# Swapping side chains on a minibinder for a Spiroplasma pentapeptide repeat protein

The binder covers two neighbouring surfaces of a pentapeptide repeat-containing protein from Spiroplasma. One is a helical patch of hydrophobic side chains edged with charges, and the other is a stretch of loops offering backbone hydrogen bonds. The binder meets them with three helices and is 67 residues long.

Target sequence: MKTIQDMIKDLTGIDVEKNKIIKYLEEEVLYLSGANLRCAVLQSADLQSADLEETNLKNANLEYANLRSANLWCADLEYANLEYANLRSANLENACLVGTNLKNACLLGARITKEQLDQLTVIEENE

Starting binder: RRREEREELREAVRRLANGEDEELAAEVEREGRESIEAAREAGEELTEEDILNIAQIILGRVLRRRR

A model of the two together, with the target as the first chain:
């Protein structure tokens, strides 16, 4: 029967030790600071309260993702799709939002600077 | 307390490690392939840590969906 180790090797060509996989996947707290998640397909992912500081999320699909209270300080969200994402109380300060799709996202209580909002104004000025 | 969610997670990981849950493995594999292939098409060289981070997020998503 195909194990998670076999699956990862078939998908990636990378042979990750089984005990490391088990230990990593058993961790409930999402410590992703500095991670490379460029182009990741993460729609509807549950990232509530995740540590995503300085994470590369360029071109990631985070449509409908739960990012409530997530720490996205200095994250790279350039061209990421966050349409319908829950960013309530998230920290977006210093994140790169160039080309980021925040249409219909919930930003209630999010930390985001006026300079970052100005980066989005051409897209977000529909009334 | 989140004790029940931790126990669910550990049991799911054990079953995946032993090849004992074909449905869960297929869901994680299918969704992991989407992310890994997208990153590779963009020219990323994925490290072991990158793969584990993706798998962790996807497993959490799948388990929450099953609730």
């Amino acid at each position: 029967m195909k194990t998670i180790q076999d699956m990862i090797k078939d998908l990636t060509g990378i042979d990750v030790e089984k005990n490391k996989i088990i230990k990593y996947l058993e961790e409930e707290v999402l410590y992703l600071s500095g991670a490379n998640l460029r182009c990741a397909v993460l729609q509807s992912a549950d990232l509530q309260s995740a540590d995503l500081e300085e994470t590369n999320l360029k071109n990631a699909n985070l449509e409908y993702a739960n990012l409530r209270s997530a720490n996205l300080w200095c994250a790279d969200l350039e061209y990421a799709n966050l349409e319908y994402a829950n960013l309530r109380s998230a920290n977006l300060e210093n994140a790169c939002l160039v080309g980021t799709n925040l249409k219909n996202a919930c930003l209630l209580g999010a930390r985001i600077t006026k300079e970052q909002l100005d980066q989005l104004t051409v897209i977000e000025e529909n009334e | 307390r989140r004790r029940e969610e931790r126990e669910e997670l550990r049991e799911a990981v054990r079953r995946l490690a032993n090849g004992e849950d074909e449905e869960l493995a297929a869901e994680v594999e299918r969704e992991g392939r989407e992310s890994i292939e997208a990153a590779r098409e963009a020219g990323e060289e994925l490290t072991e840590e990158d793969i584990l981070n993706i798998a962790q997020i996807i497993l959490g998503r799948v388990l929450r969906r099953r609730r």

All structures and outcomes here are model predictions, untested by experiment. Each round applies one or more swaps to the incumbent, the best design so far. Residues belong to the binder unless marked as the target's.

## Round 1: V28Q

Does V28Q enhance predicted affinity over the starting design?

Result: No, it is greatly diminished. Val28 in helix 2 only grazes target Met7, yet with glutamine the binder cannot be placed reliably. A polar amide may suit this hydrophobic spot poorly.

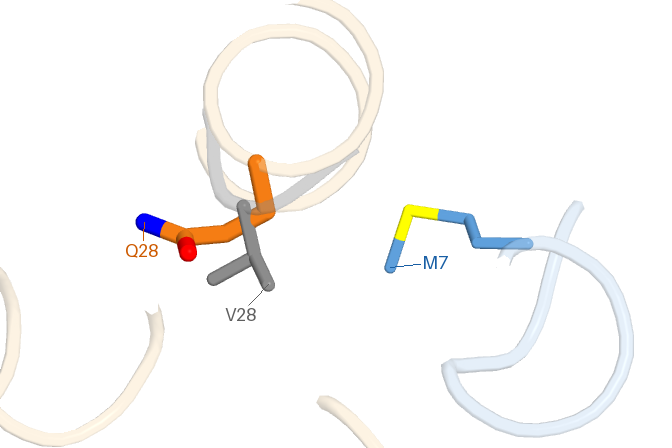
V28Q beside target Met7, with the old side chain gray, the new one orange and target residues blue. In every panel, a dashed line is a polar contact in that particular model; the text follows the consensus of the predictions, so the two can differ.

## Round 2: R6H

Is R6H worth pursuing for binding?

Result: Not for binding, which is predicted to be about unchanged, so the incumbent stays. Arg6 in helix 1 forms a salt bridge with target Glu28. Histidine instead rests against that residue and hydrogen-bonds to the backbone of target Glu26, apparently an even trade.

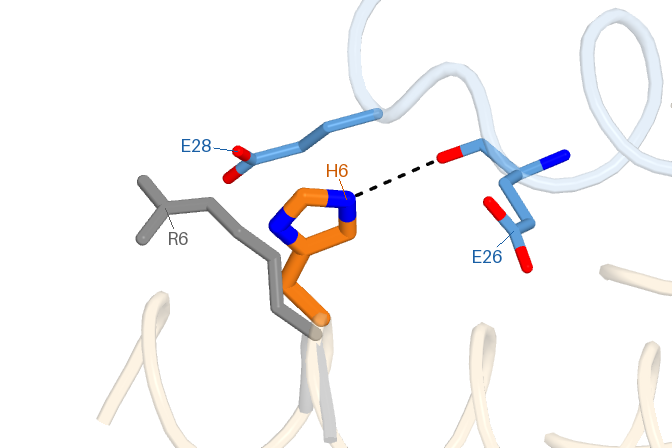
R6H with target Glu26 and Glu28.

## Round 3: A39G

Does A39G leave the target bound more firmly?

Result: No, less firmly in the model. Both versions of this helix 2 residue merely brush target Arg38 and Cys39, so the contacts do not explain the loss. Glycine's flexibility may destabilize the helix.

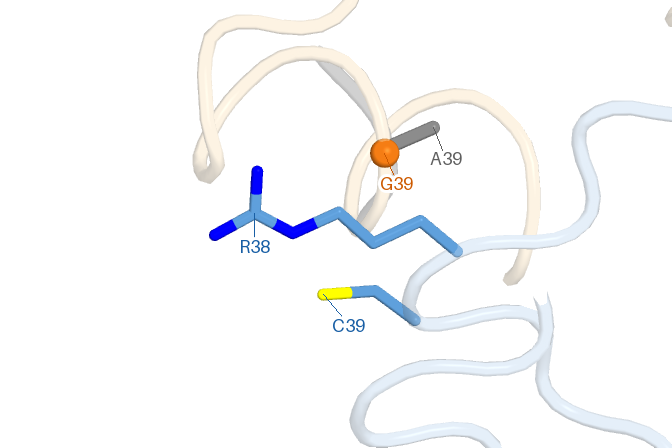
A39G near target Arg38 and Cys39.

## Round 4: G32F

Does the G32F variant bind more tightly or more loosely than the incumbent?

Result: More tightly, by prediction, and it becomes the incumbent. Gly32 in helix 2 makes no lasting target contact, whereas phenylalanine lies against target Met7, Ile8, Leu11 and Thr12. The ring probably fills vacant space over this largely hydrophobic patch, outweighing packing lost at binder Ser35 and Ile36.

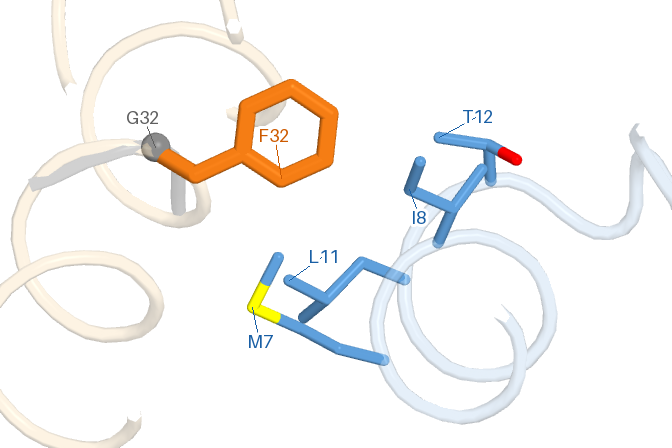
G32F with target Met7, Ile8, Leu11 and Thr12.

## Round 5: E29S

What binding outcome is expected from E29S?

Result: Likely impaired relative to the incumbent. Glu29 in helix 2 forms a salt bridge with target Lys2 and touches target Met7. Serine keeps only the methionine contact, suggesting that the charge pair matters.

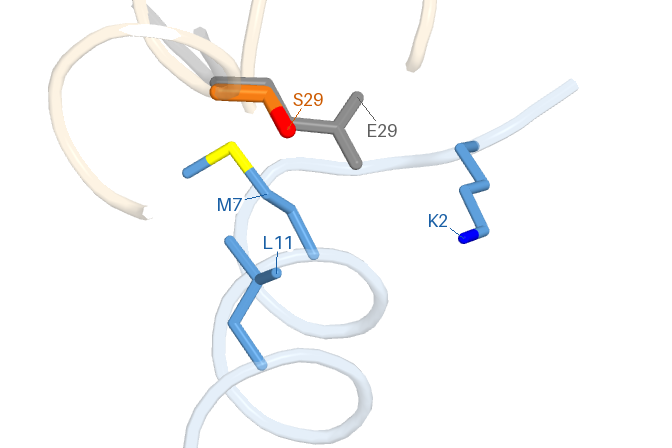
E29S with target Lys2, Met7 and Leu11.

## Round 6: E29W

Does E29W enhance predicted affinity?

Result: No, it is diminished. Tryptophan reaches target Met7 and Leu11 but also forfeits the salt bridge to target Lys2. Binder Phe32 loses contact with target Met7 and Thr12, so the bulky ring may disturb its neighbour as well.

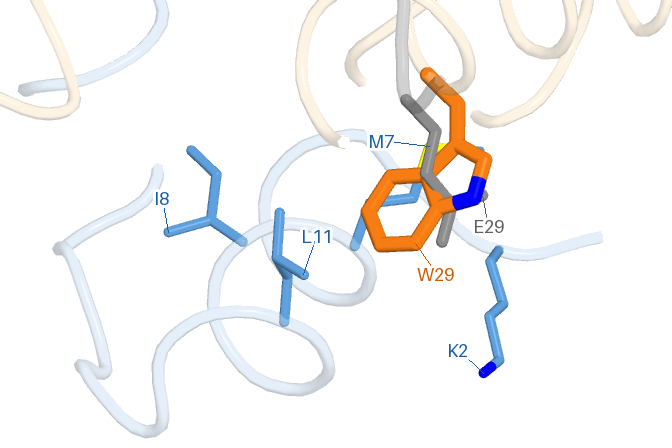
E29W with target Lys2, Met7, Ile8 and Leu11.

## Round 7: N18Y/E20V/A42Q

Is N18Y/E20V/A42Q worth pursuing?

Result: No, it is predicted to bind worse. Asn18 in helix 1 hydrogen-bonds to target Lys18, which tyrosine only skims. Loop position 20 hardly meets target Met1 either way, and position 42 in helix 2 stays against target Cys39. The lost hydrogen bond is a plausible cause, though no swap is tested alone.

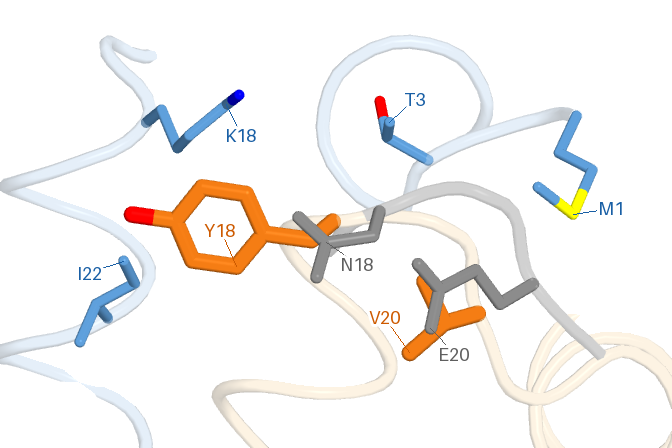
N18Y/E20V with target Met1, Thr3, Lys18 and Ile22.

## Round 8: E48M

Is the target held more firmly with E48M?

Result: No, less firmly, as modelled. Glu48 in helix 3 lies against target Val16 and Lys20 and pairs with the lysine's charge. Methionine retains the packing but cannot form a salt bridge, which probably accounts for the decline.

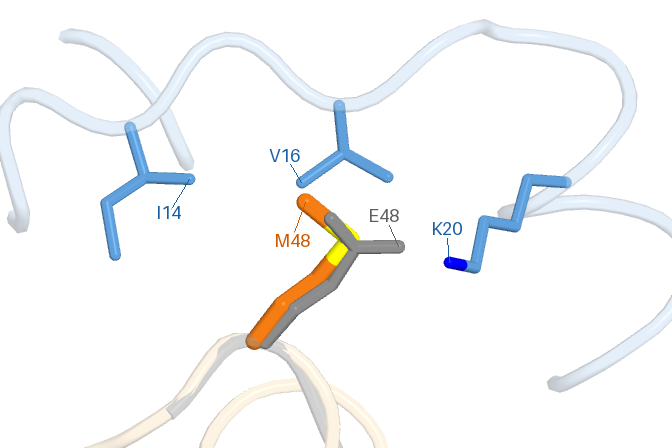
E48M with target Ile14, Val16 and Lys20.

## Round 9: L52D

Does L52D make binding tighter or looser?

Result: Far looser, by prediction. Leu52 in helix 3 nestles among target Val16, Lys20, Ile21 and Tyr24. Aspartate yields no dependable complex, probably because burying a charge among these side chains is costly.

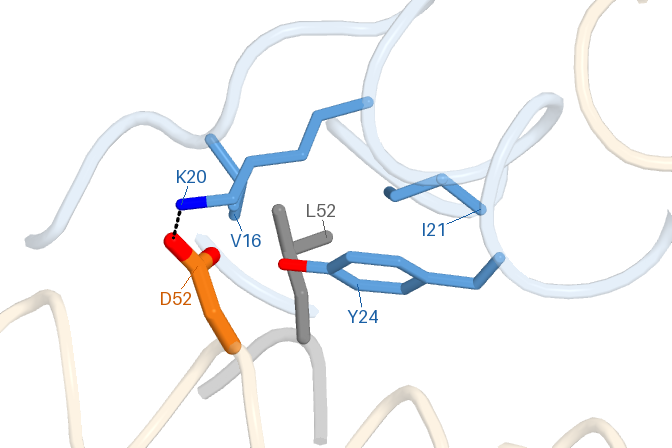
L52D with target Val16, Lys20, Ile21 and Tyr24.

## Round 10: G19L/D50N/R64N

How is G19L/D50N/R64N expected to affect binding?

Result: Likely severely impaired. In the incumbent, loop residue Gly19 skirts the target's first three residues. In helix 3, Asp50 hydrogen-bonds to the backbone of target Asn36, and Arg64 forms a salt bridge with target Asp46. The variant has no trustworthy placement, and the three effects cannot be separated.

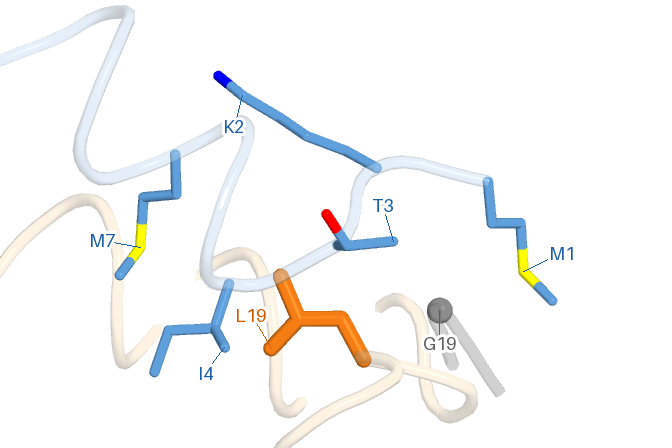
G19L, with the variant laid onto the earlier design's pose, near target Met1, Lys2, Thr3, Ile4 and Met7.

## Round 11: A38Y

Does A38Y show enhanced affinity over the incumbent?

Result: No, computed affinity is diminished. Ala38 in helix 2 scarcely reaches target Cys39 and Val41, while tyrosine presses against both. The added contact brings no benefit, and the interface does not reveal why.

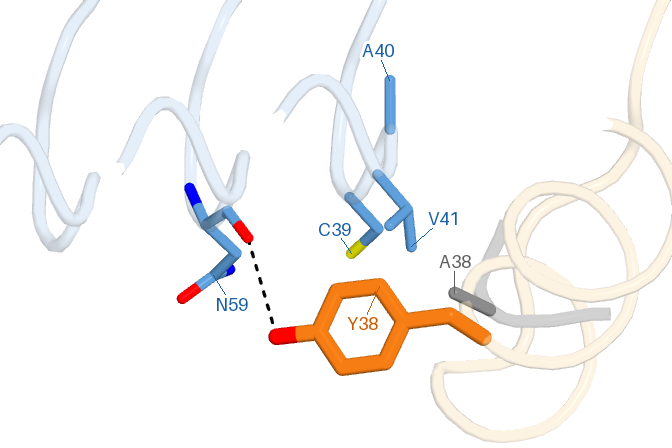
A38Y with target Cys39, Ala40, Val41 and Asn59.

## Round 12: S35N

Is S35N worth pursuing for binding?

Result: Yes, it is predicted to bind far better, and it joins G32F in the incumbent. Ser35 in helix 2 hydrogen-bonds to the backbone of target Val41. Asparagine keeps that bond and also packs against the valine. Its longer side chain may fit the gap better, although the contact change is modest for such a gain.

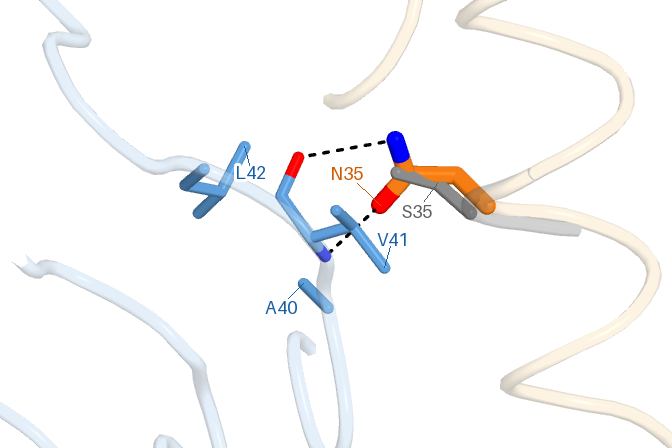
S35N with target Ala40, Val41 and Leu42.

## Round 13: N35L/I36K/E48D

Does N35L/I36K/E48D leave the target bound more firmly?

Result: No, much less firmly in the model, which finds no convincing arrangement. Leucine's side chain cannot hydrogen-bond to target Val41, lysine puts a charge where Ile36 meets target Thr12, and aspartate has less reach toward target Lys20. Any of these could contribute.

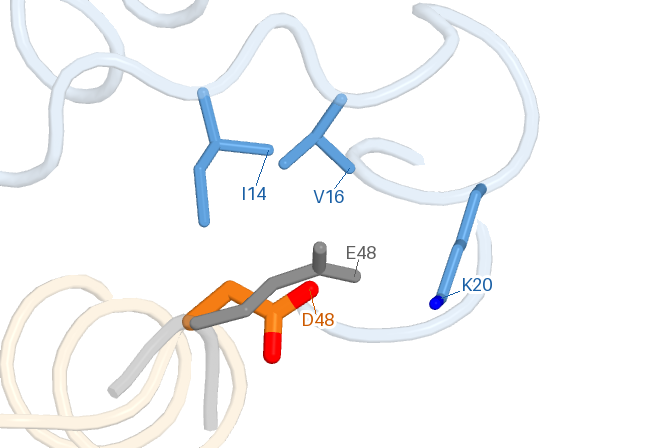
E48D with target Ile14, Val16 and Lys20.

## Round 14: R6Q/L9W/E29R

Does the R6Q/L9W/E29R variant bind more tightly or more loosely?

Result: Much more loosely, as computed. Gln6 replaces the salt bridge to target Glu28 with a hydrogen bond. Also in helix 1, Trp9 trades packing against target Glu26 and Glu28 for a hydrogen bond to the backbone of target Leu25. Arg29 pairs with target Asp10 instead of target Lys2. The new contacts seem not to compensate, but no single swap can be blamed.

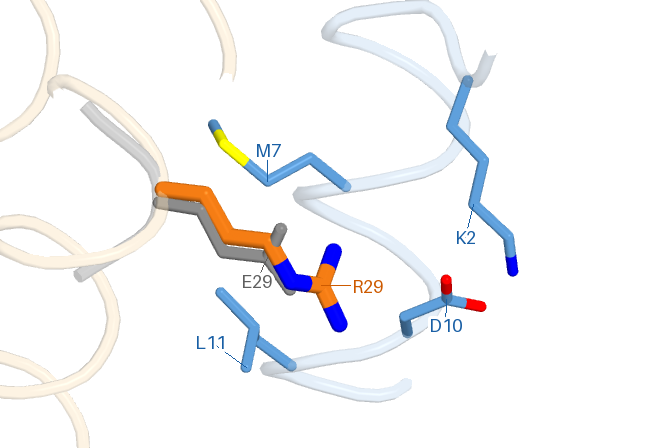
E29R with target Lys2, Met7, Asp10 and Leu11.

## Round 15: A55F

What is the expected binding outcome of A55F?

Result: Likely greatly impaired. Ala55 in helix 3 lightly touches target Leu25, while phenylalanine contacts target Ile4, Met7, Ile8 and Leu25. Binder Val28 loses its contact with target Met7. The ring may crowd a region that binder Phe32 already occupies.

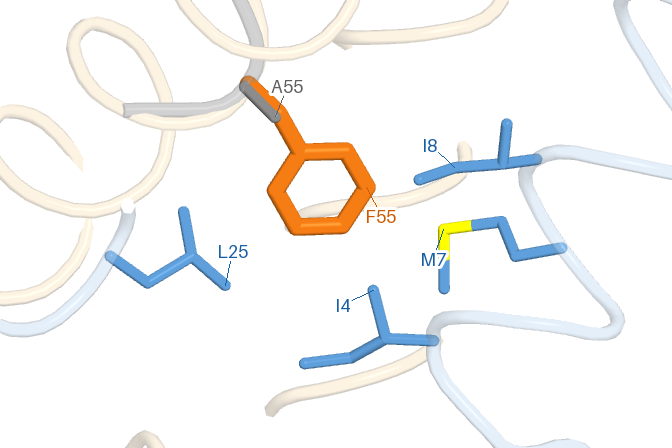
A55F with target Ile4, Met7, Ile8 and Leu25.

## Round 16: E22N/F32Q/N35M

Does E22N/F32Q/N35M enhance predicted affinity?

Result: No, it is sharply diminished. Asn22 in helix 2 gains packing against target Met1, but Gln32 keeps only target Leu11 from the ring's former patch. Met35 touches target Leu42 and loses the hydrogen bond to target Val41. Earlier rounds point toward positions 32 and 35, although their shares are unknown.

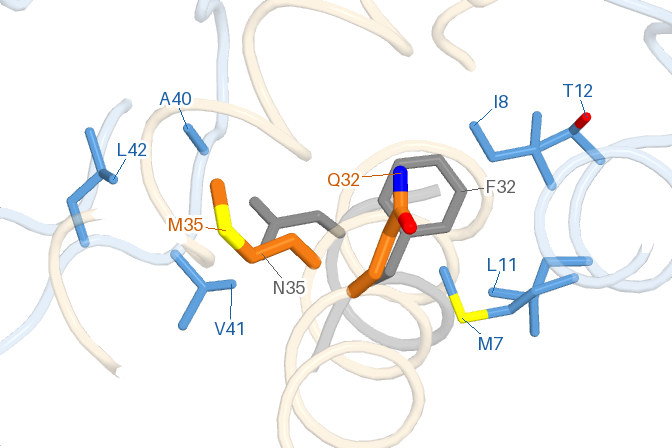
F32Q/N35M with target Met7, Ile8, Leu11, Thr12, Ala40, Val41 and Leu42.

## Round 17: I36F

Is I36F worth pursuing?

Result: No, it is expected to bind far worse. Ile36 in helix 2 rests on target Thr12, and phenylalanine adds target Leu11. However, binder Phe32 loses target Ile8, and binder Arg40 loses its hydrogen bond to the backbone of target Leu11. The extra bulk appears to displace useful neighbours.

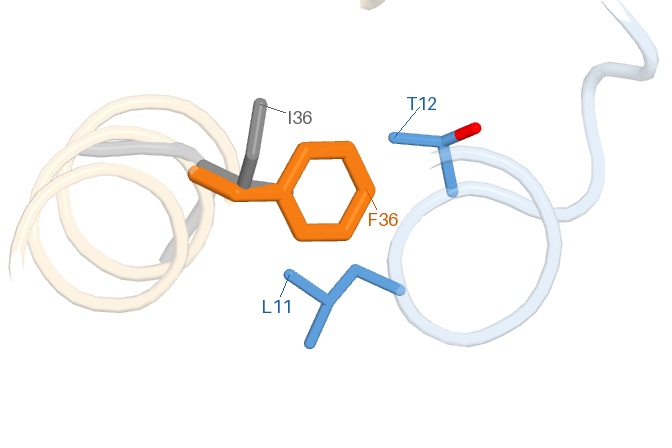
I36F with target Leu11 and Thr12.

## Round 18: I51A/N53A/R64K

Is the target held more firmly with I51A/N53A/R64K?

Result: Yes, more firmly by prediction, and all three helix 3 swaps enter the incumbent. Ala51 largely withdraws from target Ile8, Thr12 and Ile14, and Ala53 from target Leu32. Lys64 loses the salt bridge to target Asp46.

Elsewhere, binder Glu49 gains a salt bridge with target Lys20, while binder Glu48 and Asp50 gain packing against target Ile14 and Asn36, respectively. Smaller side chains may let the helix settle better, but the credit belongs to the set.

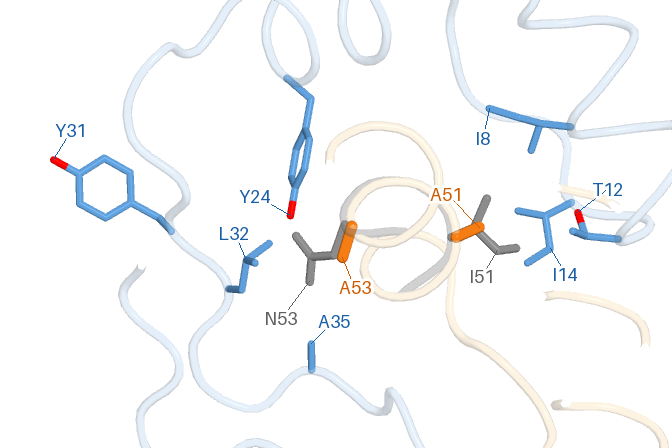
I51A/N53A with target Ile8, Thr12, Ile14, Tyr24, Tyr31, Leu32 and Ala35.

## Round 19: I58W

Does I58W make binding tighter or looser?

Result: Far looser in the model. Ile58 in helix 3 only just reaches target Val41, and with tryptophan no reliable complex emerges. The large ring may disrupt the binder's own packing or its approach to the target.

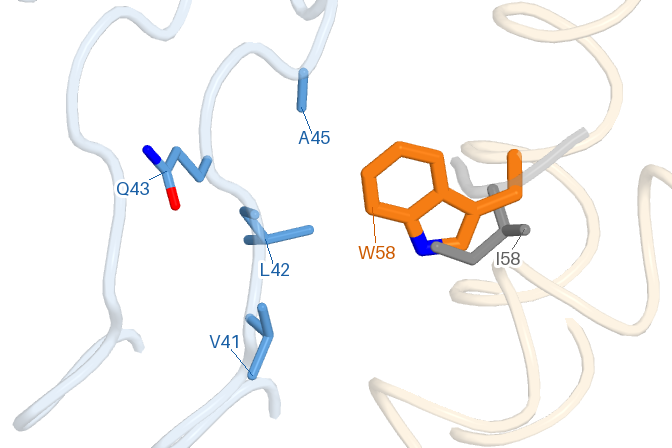
I58W with target Val41, Leu42, Gln43 and Ala45.

## The final design: G32F/S35N/I51A/N53A/R64K

The incumbent from round 18 is the best overall and is predicted to bind far better than the start.

Final binder: RRREEREELREAVRRLANGEDEELAAEVEREFRENIEAAREAGEELTEEDALAIAQIILGRVLKRRR

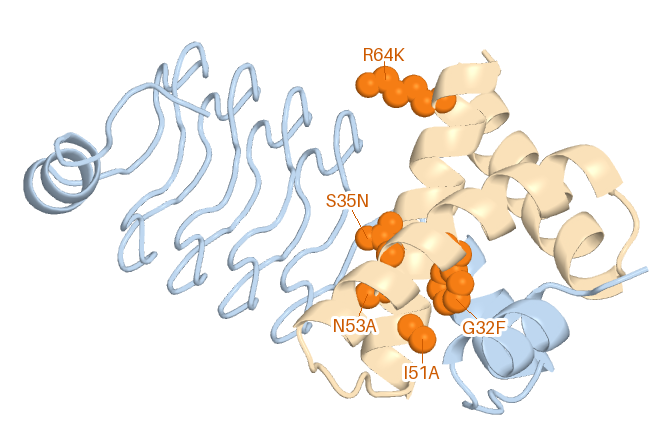
The final complex, with the target pale blue, the binder pale orange and side chains that differ from the start as orange spheres.

## What this target wants

The predictions favor phenylalanine at binder position 32, covering target Met7, Ile8, Leu11 and Thr12, and asparagine at 35, bonding to the backbone of target Val41. They also favor hydrophobic Val28 and Leu52, with Glu29 and Glu48 paired to target Lys2 and Lys20. Ala51, Ala53 and Lys64 are supported only as a group. Binder Val13, Leu16, Gln56, Ile57 and Arg61 supply further modelled contacts, but no round varies them.

The predictions disfavor polar replacements at 28 and 52, loss of the negative charge at 29 or 48, and glycine at helical position 39. Aromatic bulk is favored at the vacant position 32, but is best avoided at 29, 36, 38, 55 and 58, even where it touches more of the target.